The target is a head decoration protein from Oxalobacteraceae. Its binding site combines a helix rich in lysine and arginine, a hydrophobic patch of strands, a polar loop and the N-terminal tail.

Target sequence: MTDYTKAAARADASLRRKGGLVTLRRETQPDYDPGTGGPVPGTGGQADYIGTGVKLNYNQDDIDGTLIKQGDQQLLLSPLQRDGTKMPTPSTSDTVLIGAKAYTIADVINLEPTDVALLYTLQLRGV

The starting design, a 64-residue minibinder: SRKEETFEVRVSEDDDEPDDAIDEAFDKMLDYIGENPSMRIDPYVDEDPDDGTFYLRFAIYFNE

Here is the predicted structure of the unmutated complex.
């Protein structure tokens, strides 16, 4: 059996050598508690997934004003979180945090040739 | 002016060390990044439907 699952760990190790801390932030709806008539405390809200990424600046030749806009940045995001668990596949509804800055996600491209993600490529846009 | 580099790494389930090919592709990609922080990378996969072979391809666009 060909084991491509180790490839994600290899990609993560390479990104850790060059990249920095990146947080993927996802909003979830809280659970409902019929006993109180309100949300269950500690459910819903934000989920943060801490991983590794490399942020790149688009060059001026790439900026076309429609698909890639001035100020957009590309993020190469590890398929694993810092704790070694899977980084959830990002969606355009997630938020990316790098340092003190927040970004929206304009596009996501998954590199997953065998159903194992090896890299997420995100187009980031400033909030 | 804008420059373009493209490289590929063939990965097959028949290869002795398919993880090493993937590792090499990522190291090469990251070496380009270390040398040119203003770049765009378009990774993609071409799969051969008949034999489980795929190609990791990286089109890299940067200015000199």
């Amino acid at each position: 059996m060909t084991d491509y699952t180790k490839a994600a760990a290899r990609a993560d190790a390479s990104l850790r050598r060059k990249g920095g801390l990146v947080t993927l932030r996802r909003e979830t709806q809280p659970d409902y508690d019929p006993g109180t008539g309100g949300p269950v405390p500690g459910t819903g809200g934000q989920a943060d997934y801490i991983g590794t990424g490399v942020k790149l600046n688009y060059n001026q030749d790439d900026i076309d004003g429609t698909l890639i806009k001035q100020g957009d940045q590309q993020l190469l995001l590890s398929p694993l979180q810092r704790d070694g668990t899977k980084m959830p596949t990002p969606s355009t509804s997630d938020t990316v945090l790098i340092g003190a800055k927040a970004y929206t996600i304009a596009d996501v491209i998954n590199l997953e040739p065998t159903d194992v993600a090896l890299l997420y490529t995100l187009q980031l846009r400033g909030v | 002016s804008r420059k373009e580099e493209t490289f590929e790494v063939r990965v097959s389930e028949d290869d002795d060390e398919p993880d090493d090919a993937i590792d090499e592709a990522f190291d090469k990609m990251l070496d380009y990044i270390g040398e040119n922080p203003s770049m765009r990378i378009d990774p993609y996969v071409d799969e051969d439907p008949d034999d489980g072979t795929f190609y990791l391809r990286f089109a890299i666009y940067f200015n000199e």

All structures and binding outcomes here are computational estimates, and none has been measured. Each round makes replacements in the working design, the best binder so far.

In the first round, R2N/M29D/F58M alters binder Arg2, which touches target Asp61 and Asp62; Met29, which rests on target Leu76 and Leu119; and Phe58, which grazes target Leu111. Is the variant predicted to bind at least as well as the starting design? No, it falls short. No reliable complex emerges, perhaps because a salt bridge is removed and a charge enters the hydrophobic patch.

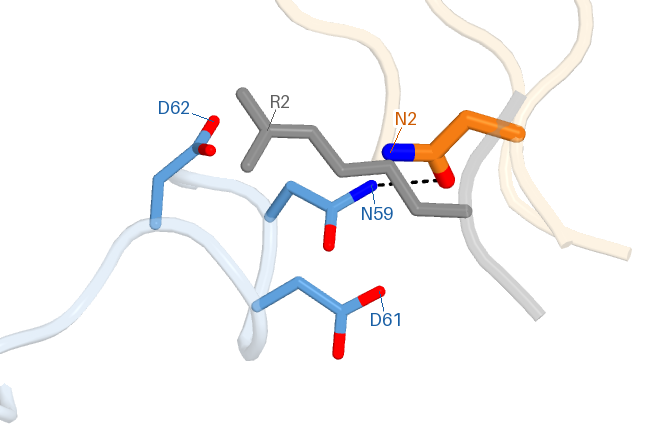
R2N, with the old side chain gray, the new one orange, and target Asn59, Asp61 and Asp62 blue. Here and below, any dashes link polar atoms that lie close in one sampled model; the text counts only contacts that most of the models share.

Binder Ser38 brushes target Asn57 and Asn59, Arg40 pairs with target Asp62, and Phe54 lies against target Tyr4, Pro113 and Thr114. Is S38A/R40E/F54L good or bad for predicted binding? Bad. The binder cannot be placed with confidence; repulsion between Glu40 and target Asp62 may contribute.

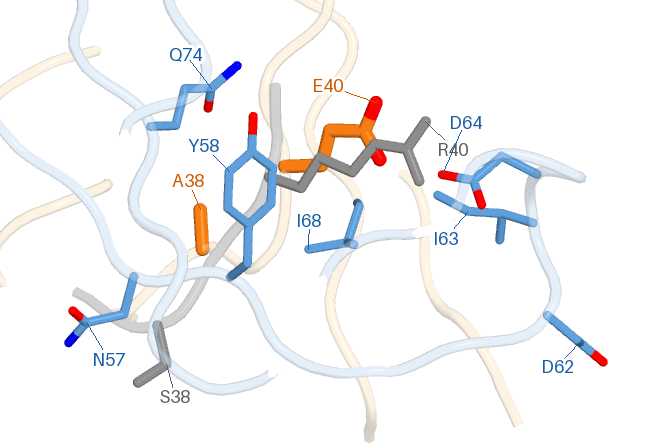
R40E and S38A near target Asn57, Tyr58 and Asp62.

S12L/I41V/F54V replaces Ser12, which grazes target Tyr4; Ile41, which touches target Leu56 and Gln74; and the bulky Phe54 again. How does the modelled interaction change? It is greatly enhanced, and this becomes the working design. Val41 keeps a backbone hydrogen bond to target Gln74 and now meets target Leu76, while Leu12 and Val54 make only glancing contact. Binder Pro37 gains a backbone bond to target Asn57. Smaller side chains may let the binder seat better, though no single replacement can take the credit.

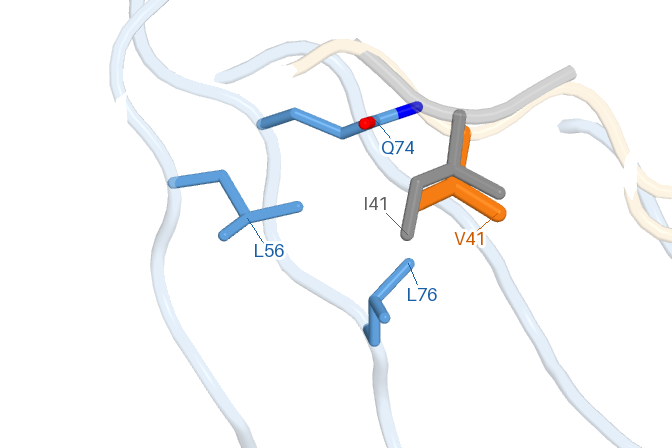
I41V among target Leu56, Gln74 and Leu76.

Binder Met39 bonds backbone to backbone with target Asn57. Does M39H improve predicted binding? No, it is a regression. Histidine hydrogen-bonds to target Asn59 and Asp62, but the backbone bond disappears, as does binder Arg2's salt bridge. The new contacts seem worth less than those displaced.

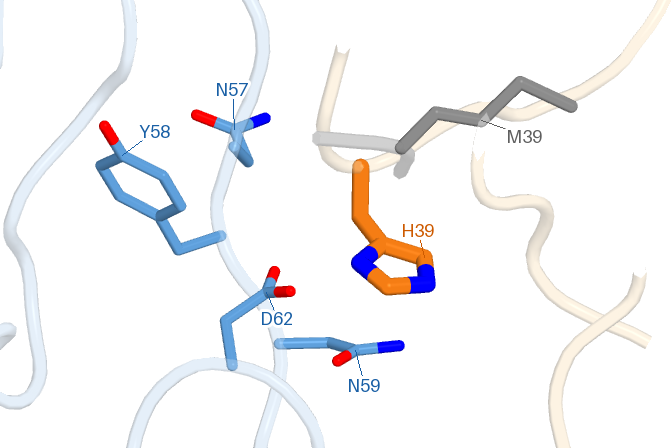
M39H beside target Asn57, Tyr58, Asn59 and Asp62.

F26V/R40H/V54L changes Phe26, nestled against target Ala11, Leu118 and Leu119; Arg40, paired with target Asp62; and the binder's lightly engaged Val54. Does computed binding at least hold level? No, it falls far short. No dependable pose is found, plausibly because valine underfills a hydrophobic space and mostly neutral histidine cannot sustain the salt bridge.

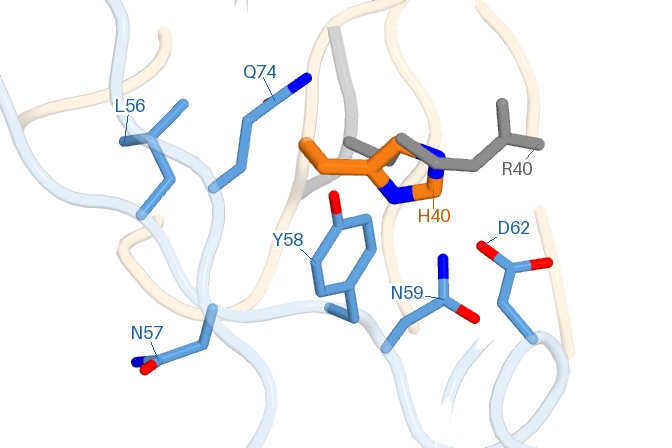
R40H near target Tyr58 and Asp62.

Binder Glu4 has no lasting contact, Ile33 leans on target Leu56, and Val45 on target Pro113. Does E4I/I33V/V45G help or hurt modelled binding? It hurts greatly. Ile4 stays uninvolved and Val33 keeps its partner, but Gly45 hardly reaches the target. Glycine is a likely culprit, since it removes packing and can loosen a strand.

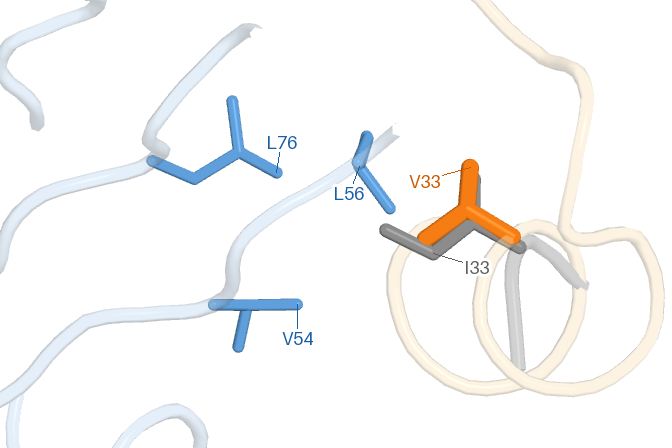
I33V against target Val54, Leu56 and Leu76.

Binder Glu13 only skims target Thr2. What does E13K do to the predicted interaction? It leaves it about the same, and is not kept. Lysine finds no steady partner, suggesting that charge matters little here.

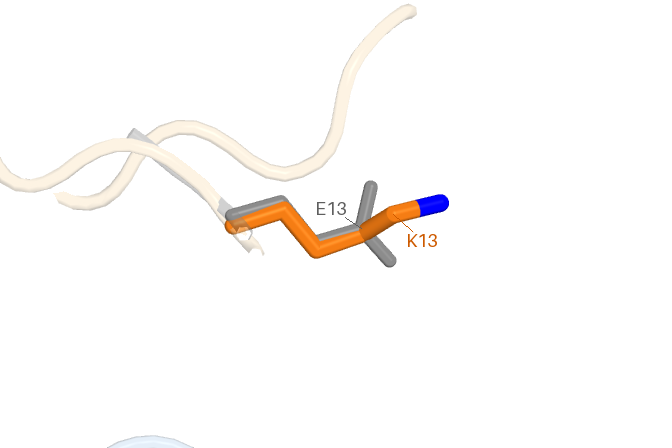
E13K, with no target residue close enough to draw.

E17Q/D19Y/F62L replaces Asp19, salt-bridged to target Arg10, along with Glu17 and Phe62, which graze target Lys6 and Asn59 respectively. Is binding expected to improve? No, it regresses sharply. Tyr19 spreads over target Asp3, Lys6, Ala7 and Arg10, Gln17 loses touch, and Leu62 stays marginal. A bulky, neutral ring may suit this basic surface poorly, but its effect is not isolated.

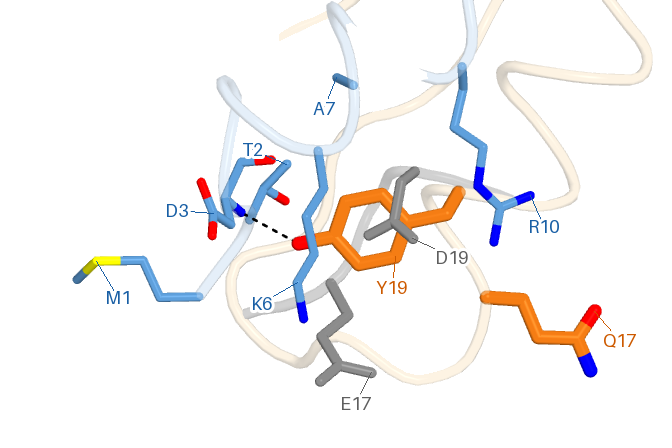
D19Y and E17Q near target Asp3, Lys6, Ala7 and Arg10.

Binder Ile22 sits against target Tyr4, Ala7 and Leu118, Arg40 against target Tyr58 and Asp62, and Val45 against target Pro113. Can I22P/R40V/V45Q match the working design's predicted binding? No, it misses by a wide margin. Pro22 contacts target Arg17 instead, Val40 lacks the salt bridge, and Gln45 retains its neighbour. Proline probably distorts the binder helix, compounding the lost charge pair.

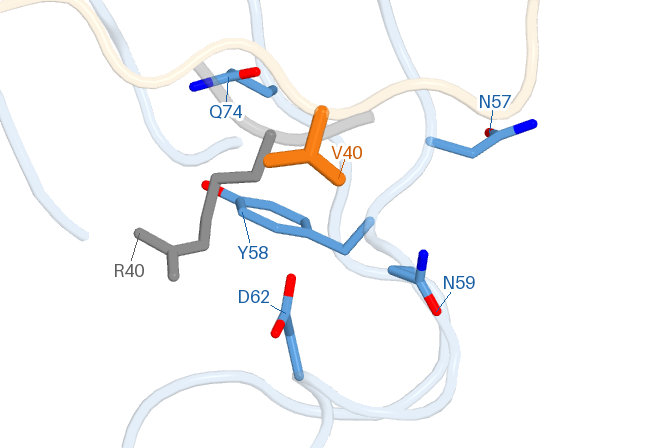
R40V near target Tyr58 and Asp62.

Binder Asp19 touches target Lys6 and Ala7 and pairs with target Arg10. Is D19E good or bad for computed binding? Good, and it joins the working design. The longer glutamate keeps the negative charge and the packing but drops the salt bridge, so the contacts do not explain the gain.

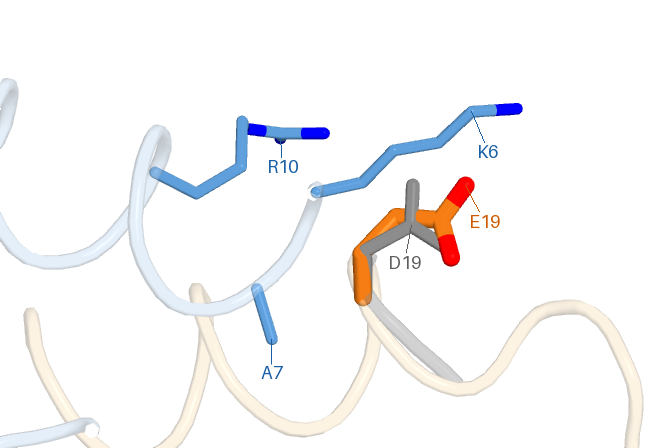
D19E beside target Lys6, Ala7 and Arg10.

Binder Asp20 pairs with target Arg10, Met39 bonds to target Asn57, and binder Tyr55 has no steady partner. How does D20I/M39H/Y55T alter the modelled interaction? It diminishes it. Ile20 merely brushes the arginine, His39 again turns to target Asn59 and Asp62, and Thr55 stays uninvolved. Losing a salt bridge and a backbone bond could account for this.

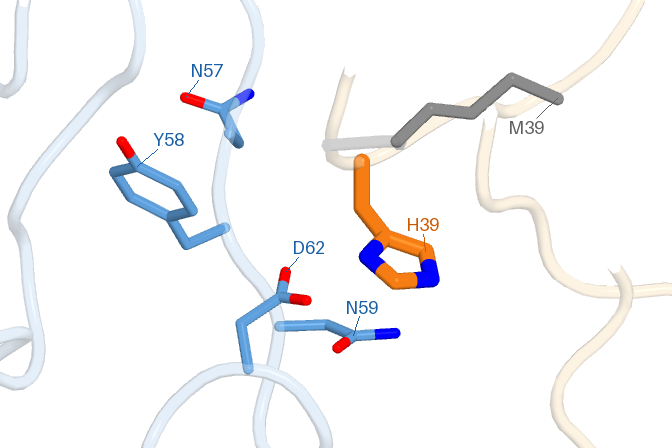
M39H with target Asn57, Tyr58, Asn59 and Asp62.

Gly34, in the binder helix, makes no lasting target contact. Is G34E a predicted improvement? No, a step back. Glutamate gains a salt bridge to target Lys18, which leaves the decline unexplained, although binder Asp31 already pairs with that lysine and another acid may add little.

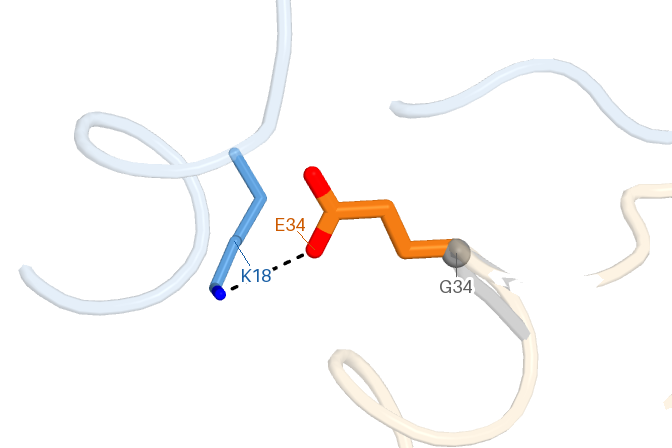
G34E beside target Lys18.

Binder Ser38 now makes a backbone hydrogen bond to target Asn59. Is the S38A variant expected to bind at least as well? No, it falls far below. Alanine only grazes target Leu56 and Asn57, and binder Pro37 also loses its backbone bond. Serine probably helps hold this loop in a shape that fits the target's.

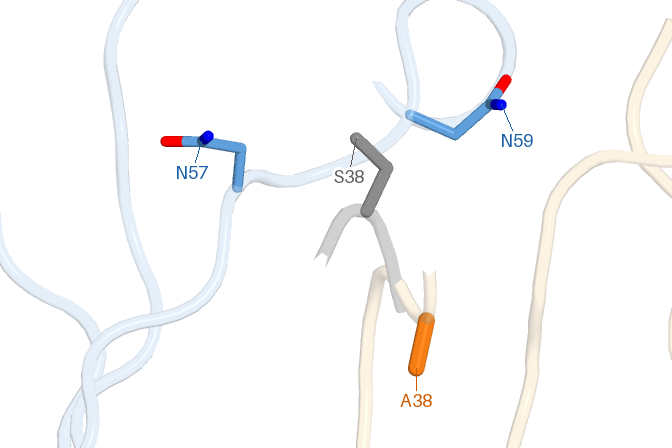
S38A near target Asn57 and Asn59.

E19D/D20I/M39H changes Glu19, resting on target Lys6 and Ala7; Asp20, paired with target Arg10; and Met39, bonded to target Asn57. Good or bad for predicted binding? Very bad. Asp19 regains its salt bridge as Ile20 loses one, and binder residues 37 to 39 all lose their backbone bonds to the target. That loosened loop is a plausible cause.

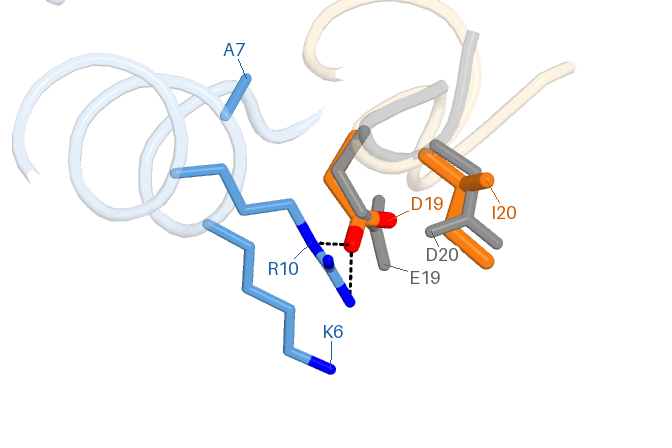
E19D and D20I facing target Lys6, Ala7 and Arg10.

Binder Pro18 rests on target Thr2, while the binder's Glu17 and Gly34 lack steady partners. How does E17R/P18A/G34E affect the computed interaction? It weakens it greatly. Arg17 finds no partner, Ala18 scarcely reaches the tail, and Glu34 again pairs with target Lys18. The drop exceeds that from G34E alone, so lost proline packing or added positive charge near the basic helix may contribute.

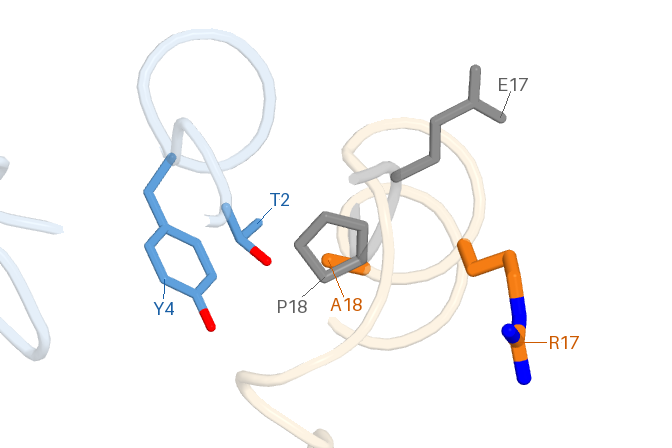
P18A and E17R near target Thr2 and Tyr4.

With Glu19 in the working design, Met39 still bonds to the backbone of target Asn57. Does M39H alone now improve predicted binding? No, it is a large regression. Histidine again engages target Asn59 and Asp62, while binder positions 37 and 39 lose their backbone bonds and Arg2 its salt bridge. Histidine apparently disturbs how the loops meet.

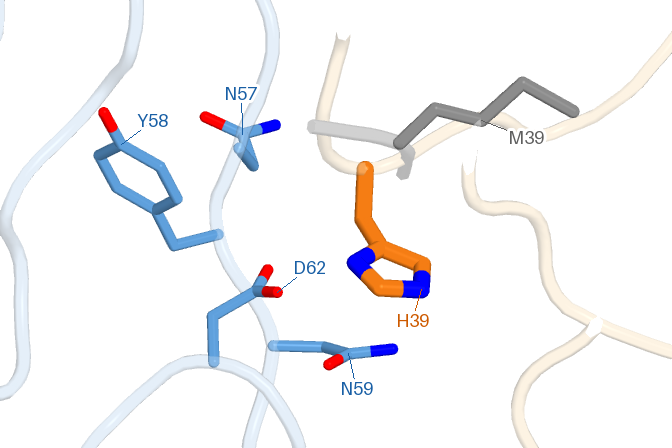
M39H facing target Asn57, Tyr58, Asn59 and Asp62.

Binder Glu13 skims target Thr2, Glu19 touches target Lys6 and Ala7, and Met39 holds target Asn57. Does E13K/E19D/M39H measure up to the working design in modelled binding? No, it falls far short. Lys13 is unpartnered, Asp19 pairs with target Arg10, and His39 again trades away the backbone bond. Earlier single replacements implicate the latter two.

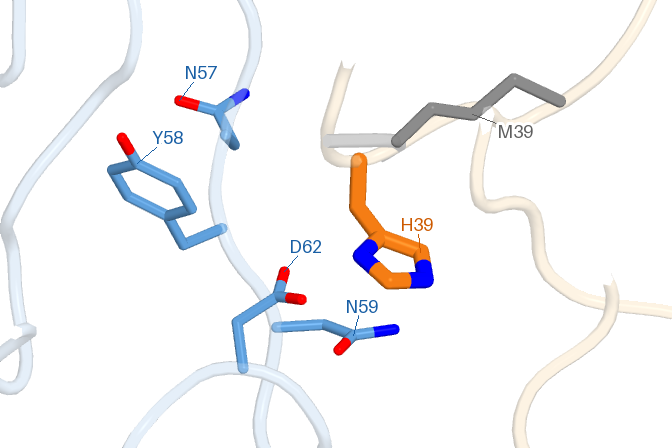
M39H alongside target Asn57, Tyr58, Asn59 and Asp62.

Binder Glu13 still only brushes target Thr2. Is E13K alone good or bad for predicted binding? Neither, and the working design stands. Lys13 has no steady contact, and although binder Asp14 gains a hydrogen bond to target Met1, this edge of the interface seems tolerant.

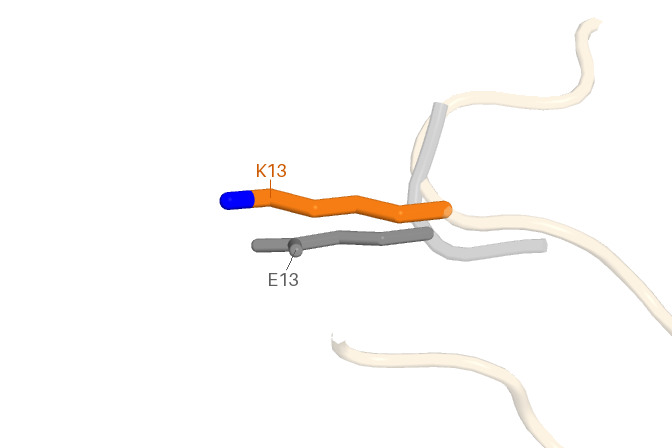
E13K, with no target residue within drawing range.

The best design overall carries S12L/D19E/I41V/F54V and is predicted to bind far better than the start, with a confidently modelled interface.

Its sequence: SRKEETFEVRVLEDDDEPEDAIDEAFDKMLDYIGENPSMRVDPYVDEDPDDGTVYLRFAIYFNE

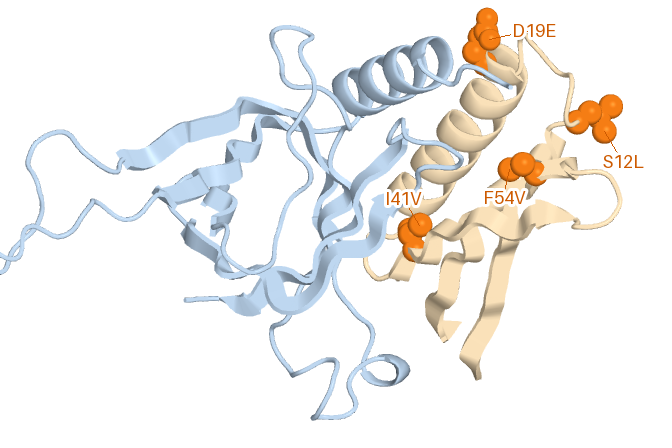
The final complex, target pale blue and binder pale orange, with side chains that differ from the start as orange spheres.

Against this target, the predictions favor a binder helix with an acidic flank: Glu19, Asp20, Asp23, Asp27 and Asp31 facing target Lys6, Arg10, Arg17 and Lys18, with glutamate preferred to aspartate at 19. Beside them, the binder's hydrophobic Ile22, Phe26, Met29, Leu30 and Ile33, together with Val41, Pro43 and Val45, cover the target's nonpolar surface. Leucine at binder position 12 and valines at 41 and 54 are supported only as a set.

At the polar loop, the predictions favor backbone hydrogen bonds from binder Pro37, Ser38 and Met39 to target Asn57 and Asn59, with binder Arg2 and Arg40 pairing with target Asp62. They disfavor alanine at binder position 38, histidine at 39 and glutamate at 34, even though the last two can add contacts. Combined replacements also caution against removing those arginines or Asp20, shrinking Phe26, charging position 29, or putting proline at 22 or glycine at 45. Binder position 13 accepts either charge.